Engineer: The target is a stress-response A/B barrel domain-containing protein from Burkholderiales.

Target sequence: MTIRHVVLWRLHQPTEAERFAQELRSCAGIVPGMLGFEVAARSAHIDGSADVCLIASFADEAALRAYEQHPLHRRVSAALAPVRRERHAMDFEVPA

Starting minibinder: SSEERERRLEEVGRRVYPRLSPEESALLNRILFAIARHPGEEEVVRFAESLLAGISDPEARERARRRLAGLPPEIREALEEVLAALAR

Analyst: All structures and effects on binding discussed here are computed predictions, not measurements.

Engineer: What does L9F/E42H do to the starting binder?

Analyst: Predicted affinity is about the same, so the parent sequence stays. In the binder's first helix, phenylalanine covers the same target residues as leucine: A78, A81 and P82. That nonpolar patch seems to tolerate a larger side chain. Position 42, in helix 3, has no stable target contact either way.

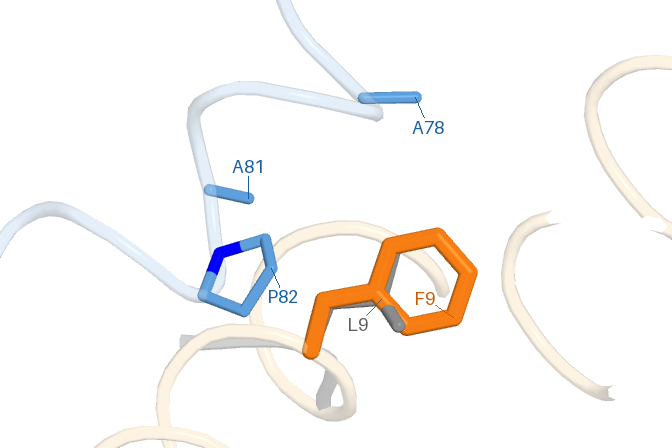
L9F beside target A78, A81 and P82, with the old side chain gray, the new one orange and target residues blue. These views use one predicted model apiece and draw its polar contacts as dashes; the discussion ignores those that don't recur across predictions.

Engineer: And N29F, in the second helix?

Analyst: Predicted affinity decreases, and the replacement is dropped. Asparagine lies against target E16, whereas phenylalanine reaches R19, F20, E23, L80 and V83, the very residues that binder F33 occupies. F33 loses R19, and binder L32 loses target V83, so the new ring may be competing with its neighbors.

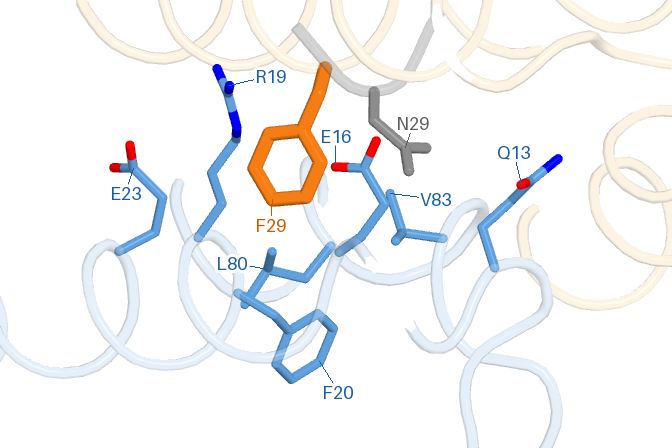
N29F with target E16, R19, F20, E23, L80 and V83.

Engineer: What happens with L68G?

Analyst: Computed binding goes up, and this variant becomes the parent sequence. Position 68, in helix 4, makes no lasting target contact before or after. Elsewhere, binder V82 now meets target P82, and binder L86 meets target A78. Removing the side chain might let the helices settle differently, but any effect is indirect.

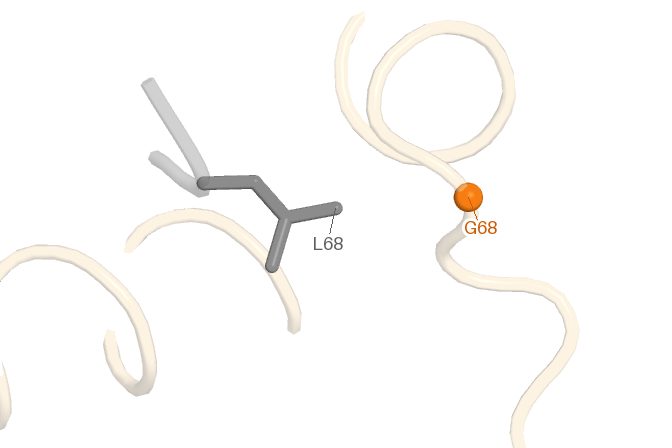
L68G, with the old binder overlaid on the new pose and no target residue near enough to draw.

Engineer: How does L9I compare with that new parent sequence?

Analyst: It gives a predicted loss and is set aside. Isoleucine keeps target A81 and P82 but loses A78, as does binder L86. Leucine and phenylalanine both reach A78, so branching close to the backbone may be a poorer fit here, even for an equally hydrophobic residue.

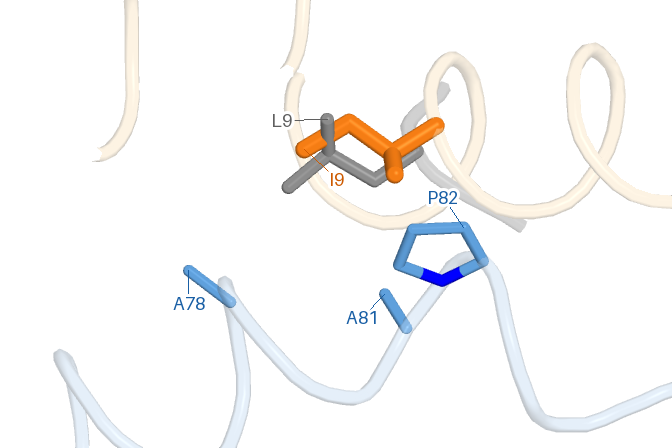
L9I beside target A78, A81 and P82.

Engineer: What about F33N?

Analyst: Predicted affinity decreases sharply, so F33 stays. From helix 2, its ring touches target F20, L80 and V83, along with R19 and E23, whose side chains have nonpolar stems. Asparagine retains only E23. The binder shifts, and its L32 and I35 lose target contacts too, suggesting that the ring anchors this helix.

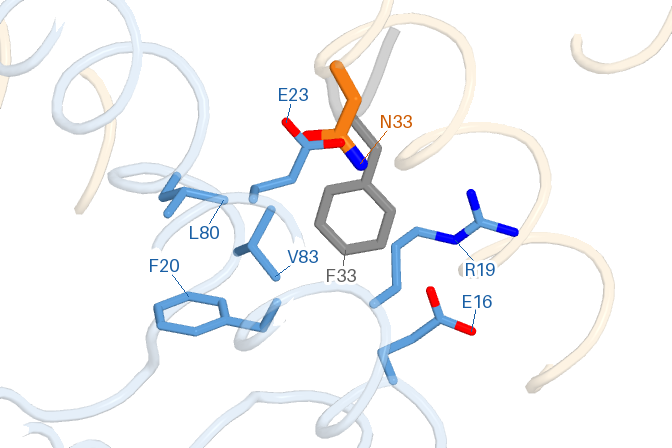
F33N among target R19, F20, E23, L80 and V83.

Engineer: And F33E?

Analyst: This is a large predicted loss too, and it is discarded. No reliable bound arrangement emerges, so there are no new contacts to interpret. A carboxylate would plausibly be a poor match for the hydrophobic residues around the ring, and could repel target E23.

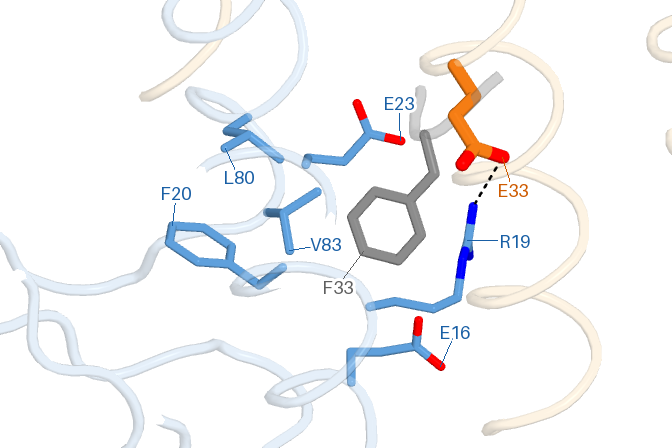
F33E with target R19, F20, E23, L80 and V83.

Engineer: What does V82E do in the binder's fifth helix?

Analyst: It is predicted to impair binding severely, so valine remains. Glutamate gives up valine's contact with target P82, touches A78 and forms a salt bridge with R74. Meanwhile, binder E6 loses its hydrogen bond to target S77, and binder L86 loses A78. The new charge pair apparently cannot make up for the disturbed fit.

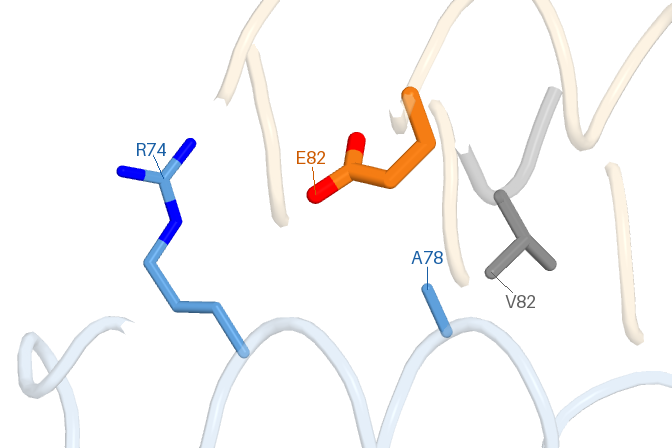
V82E near target R74 and A78, with the old binder overlaid on the new pose.

Engineer: How does A26G fare?

Analyst: Computed binding is essentially unchanged, and the parent sequence stands. Alanine and glycine at this helix 2 position both only graze target Q13, so the methyl group seems to contribute little.

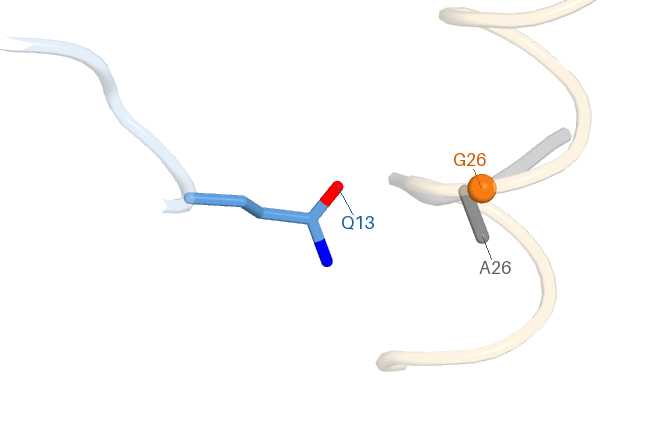
A26G beside target Q13.

Engineer: What comes of F33T?

Analyst: Computed binding goes down steeply, and the variant is dropped. Threonine still touches target R19 and E23 but misses F20, L80 and V83. As with asparagine, the hydrophobic partners are lost, which points to a need for a large nonpolar side chain.

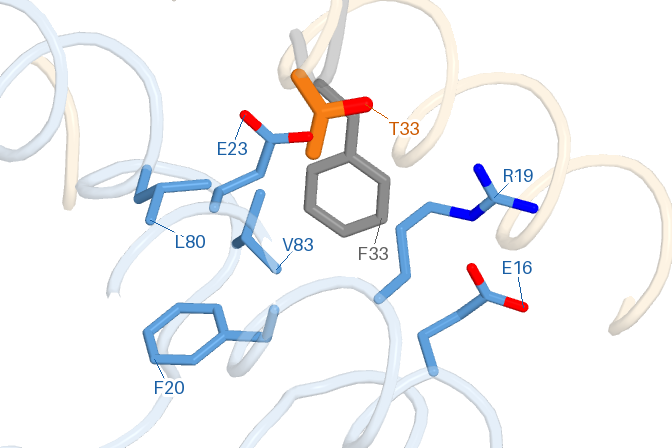
F33T among target R19, F20, E23, L80 and V83.

Engineer: And S25Y/L32F, both in helix 2?

Analyst: The pair brings a large predicted loss, and neither is kept. Tyrosine preserves serine's contact with target Q13 and adds a hydrogen bond to its backbone. Phenylalanine rests against target P82 and V83, just as leucine does. These contacts do not explain the drop, and neither replacement can be singled out.

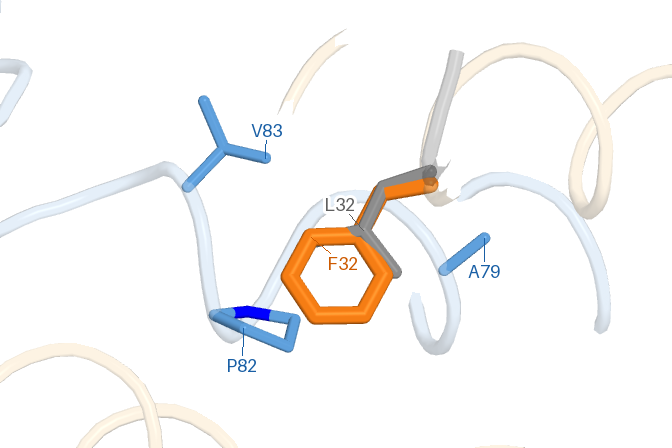
L32F with target A79, P82 and V83.

Engineer: What is the effect of R63E?

Analyst: Predicted affinity increases, so the parent sequence now carries L68G/R63E. Neither residue at this helix 4 position engages the target consistently, but helix 2 changes its contacts. Binder P22 meets target Q13, binder A26 touches target E16, and binder N29 hydrogen-bonds to E16. In exchange, binder L32, F33 and I35 lose target V83, F20 and A79, respectively. How the charge reversal leads to this is unclear.

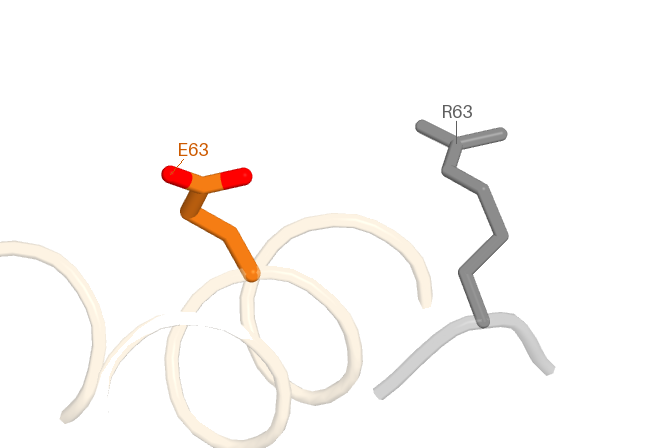
R63E, with the old binder overlaid on the new pose and no target residue within drawing range.

Engineer: Where does S25D/L32A land?

Analyst: Far below the parent sequence in predicted affinity, so it is discarded. Aspartate still touches target Q13, but alanine loses leucine's contact with P82 and only skims A79 and V83. Binder P22 and A26 also lose their target contacts. Reduced hydrophobic coverage is a plausible cause, though the added charge could matter too.

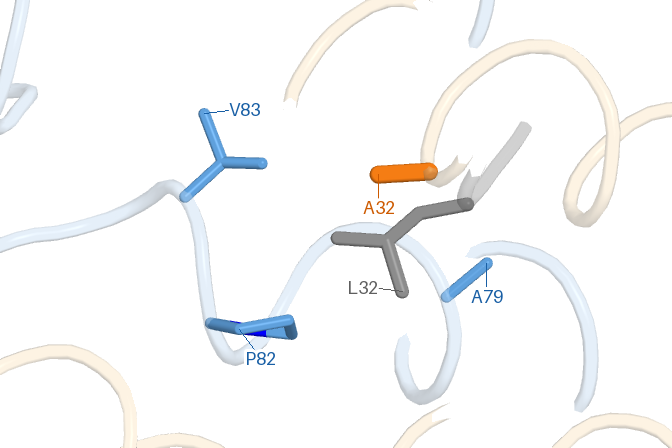
L32A near target A79, P82 and V83.

Engineer: What about L9Q/E10R in the first helix?

Analyst: Together they are predicted to impair binding greatly, and both are left behind. Glutamine still touches target A81 and P82 and hydrogen-bonds to the backbone of A78, but it puts a polar group on a nonpolar patch. Arginine loses glutamate's salt bridge with target R84 and hardly reaches A81. Either change could be responsible.

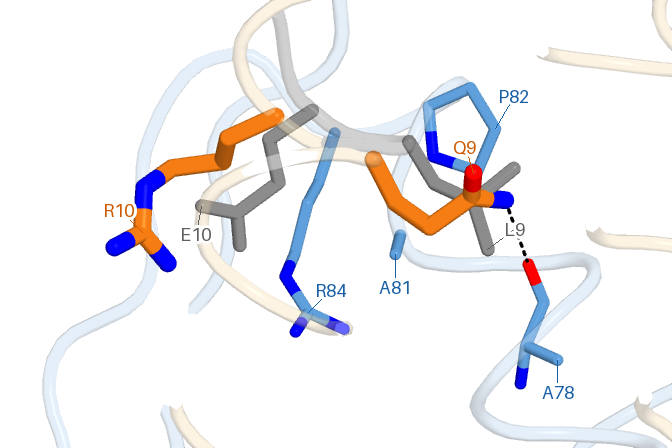
L9Q/E10R with target A78, A81, P82 and R84.

Engineer: And H38R/P39L?

Analyst: This is a predicted gain, and both join the parent sequence. They sit at the end of helix 2, without persistent target contacts in either version. Binder R30 gains a contact with target R19, while binder P22 loses target Q13. Replacing proline frees the backbone to form another hydrogen bond and might help the helix, but the contacts offer no clear explanation, and the credit belongs to the pair.

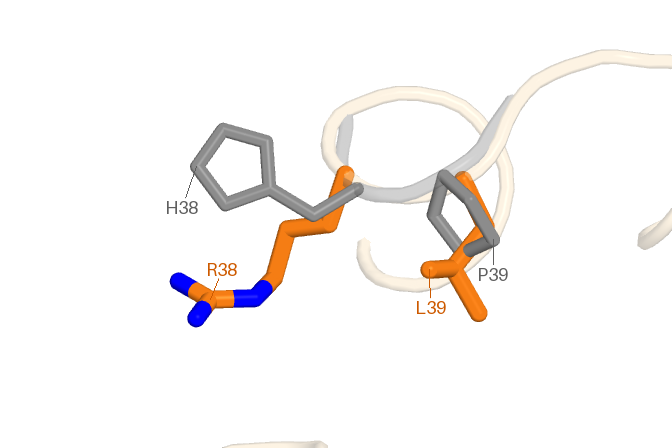
H38R/P39L, with no target residue close enough to draw.

Engineer: How does E6V/R37H turn out?

Analyst: Predicted affinity holds about level, so the parent sequence is retained. In helix 1, valine gives up glutamate's salt bridge with target R84 and only brushes A81 and R84. In helix 2, histidine trades arginine's salt bridge with target E23 for a hydrogen bond, and the backbone hydrogen bond to target R75 disappears. Both salt bridges seem dispensable, although a new contact between binder E41 and target A78 may compensate.

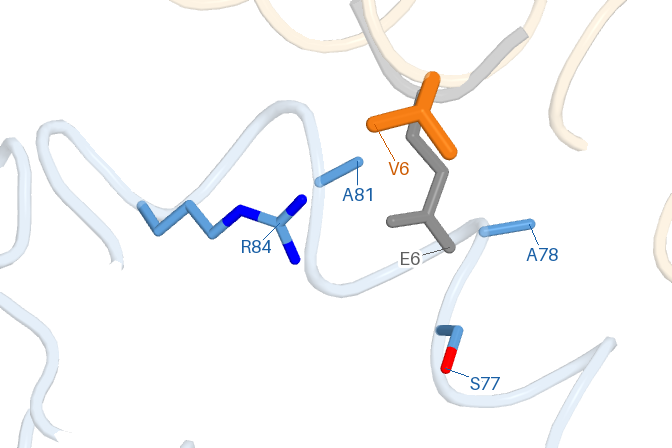
E6V near target S77, A78, A81 and R84.

Engineer: What happens with F33W/E41M?

Analyst: Computed binding falls a long way, and neither replacement is adopted. Tryptophan keeps target R19, E23, A79 and L80 but loses V83. In helix 3, methionine touches target R75 and A78 in place of glutamate's salt bridge with R74, and binder V44 loses A78. The bigger ring may fit poorly, or the salt bridge may matter; this variant cannot separate the two.

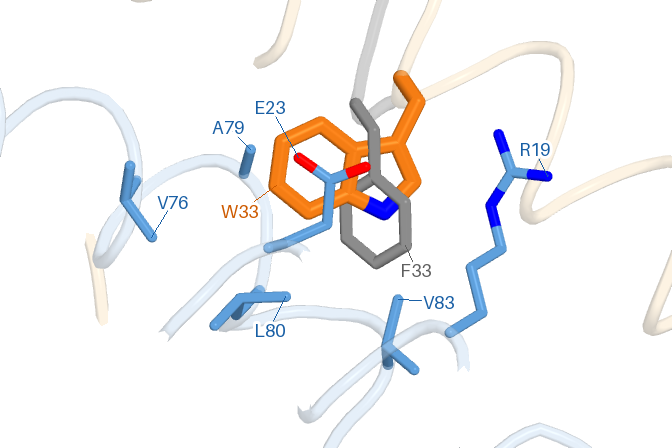
F33W among target R19, E23, V76, A79, L80 and V83.

Engineer: And E6Q?

Analyst: There is no real change in predicted affinity, and glutamate stays. Glutamine hydrogen-bonds to target R84 instead of forming a salt bridge, and touches S77 instead of A81. This agrees with the valine variant: binder position 6 does not appear to need a charge.

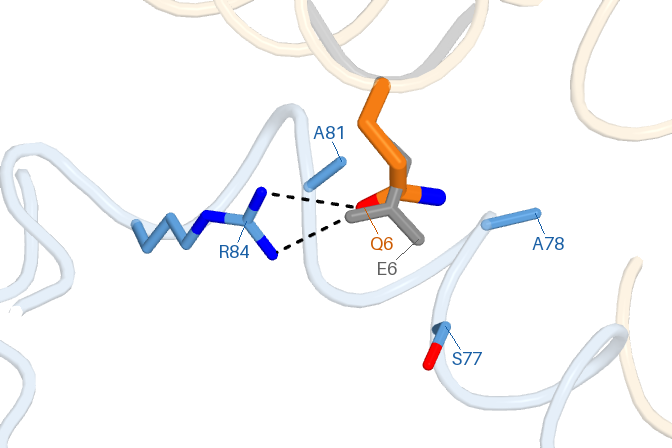
E6Q with target S77, A78, A81 and R84.

Engineer: Which design is best overall?

Analyst: The one carrying H38R/P39L/R63E/L68G, whose predicted affinity is far above the starting binder's and whose interface is modelled with confidence.

Final sequence: SSEERERRLEEVGRRVYPRLSPEESALLNRILFAIARRLGEEEVVRFAESLLAGISDPEAREEARRRGAGLPPEIREALEEVLAALAR

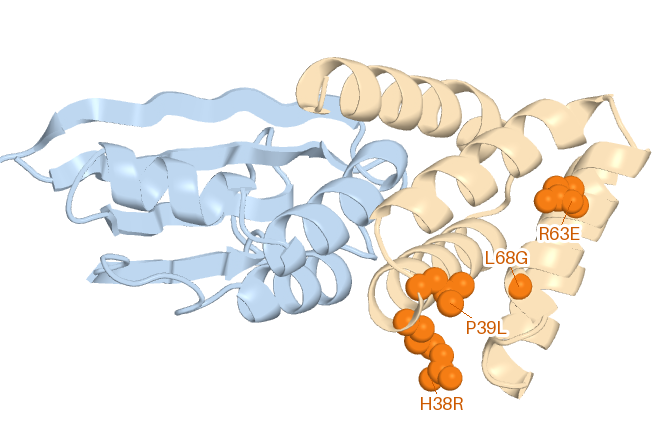
The whole final complex, with the target pale blue, the binder pale orange and side chains that differ from the start as orange spheres.

Engineer: So what does this target want from a binder?

Analyst: The predictions favor a hydrophobic center with polar contacts around it. The clearest requirement is binder F33, lying against target R19, E23, A79, L80 and V83. Smaller polar or charged residues there give large predicted losses, and a second phenylalanine at binder position 29 is also unfavorable. Asparagine suits that position, hydrogen-bonding to target E16.

Along target A78 to V83, the predictions favor nonpolar side chains of suitable shape. Binder position 9 takes leucine or, apparently, phenylalanine, while isoleucine fares worse. Binder L32 against target P82 is worth keeping, though its alternatives appear only in paired replacements. Glutamate at binder position 82 is best avoided, despite the salt bridge it can form.

Around that center, binder E10 pairs with target R84, and binder E41 with target R74. Variants that remove either do much worse in the predictions, but each carries a second replacement. Binder positions 6 and 26, and probably 37, are more forgiving.

Finally, every retained replacement lies at a position without a stable target contact when it is made. The predictions favor preserving the central side chains while adjusting the helices that support them.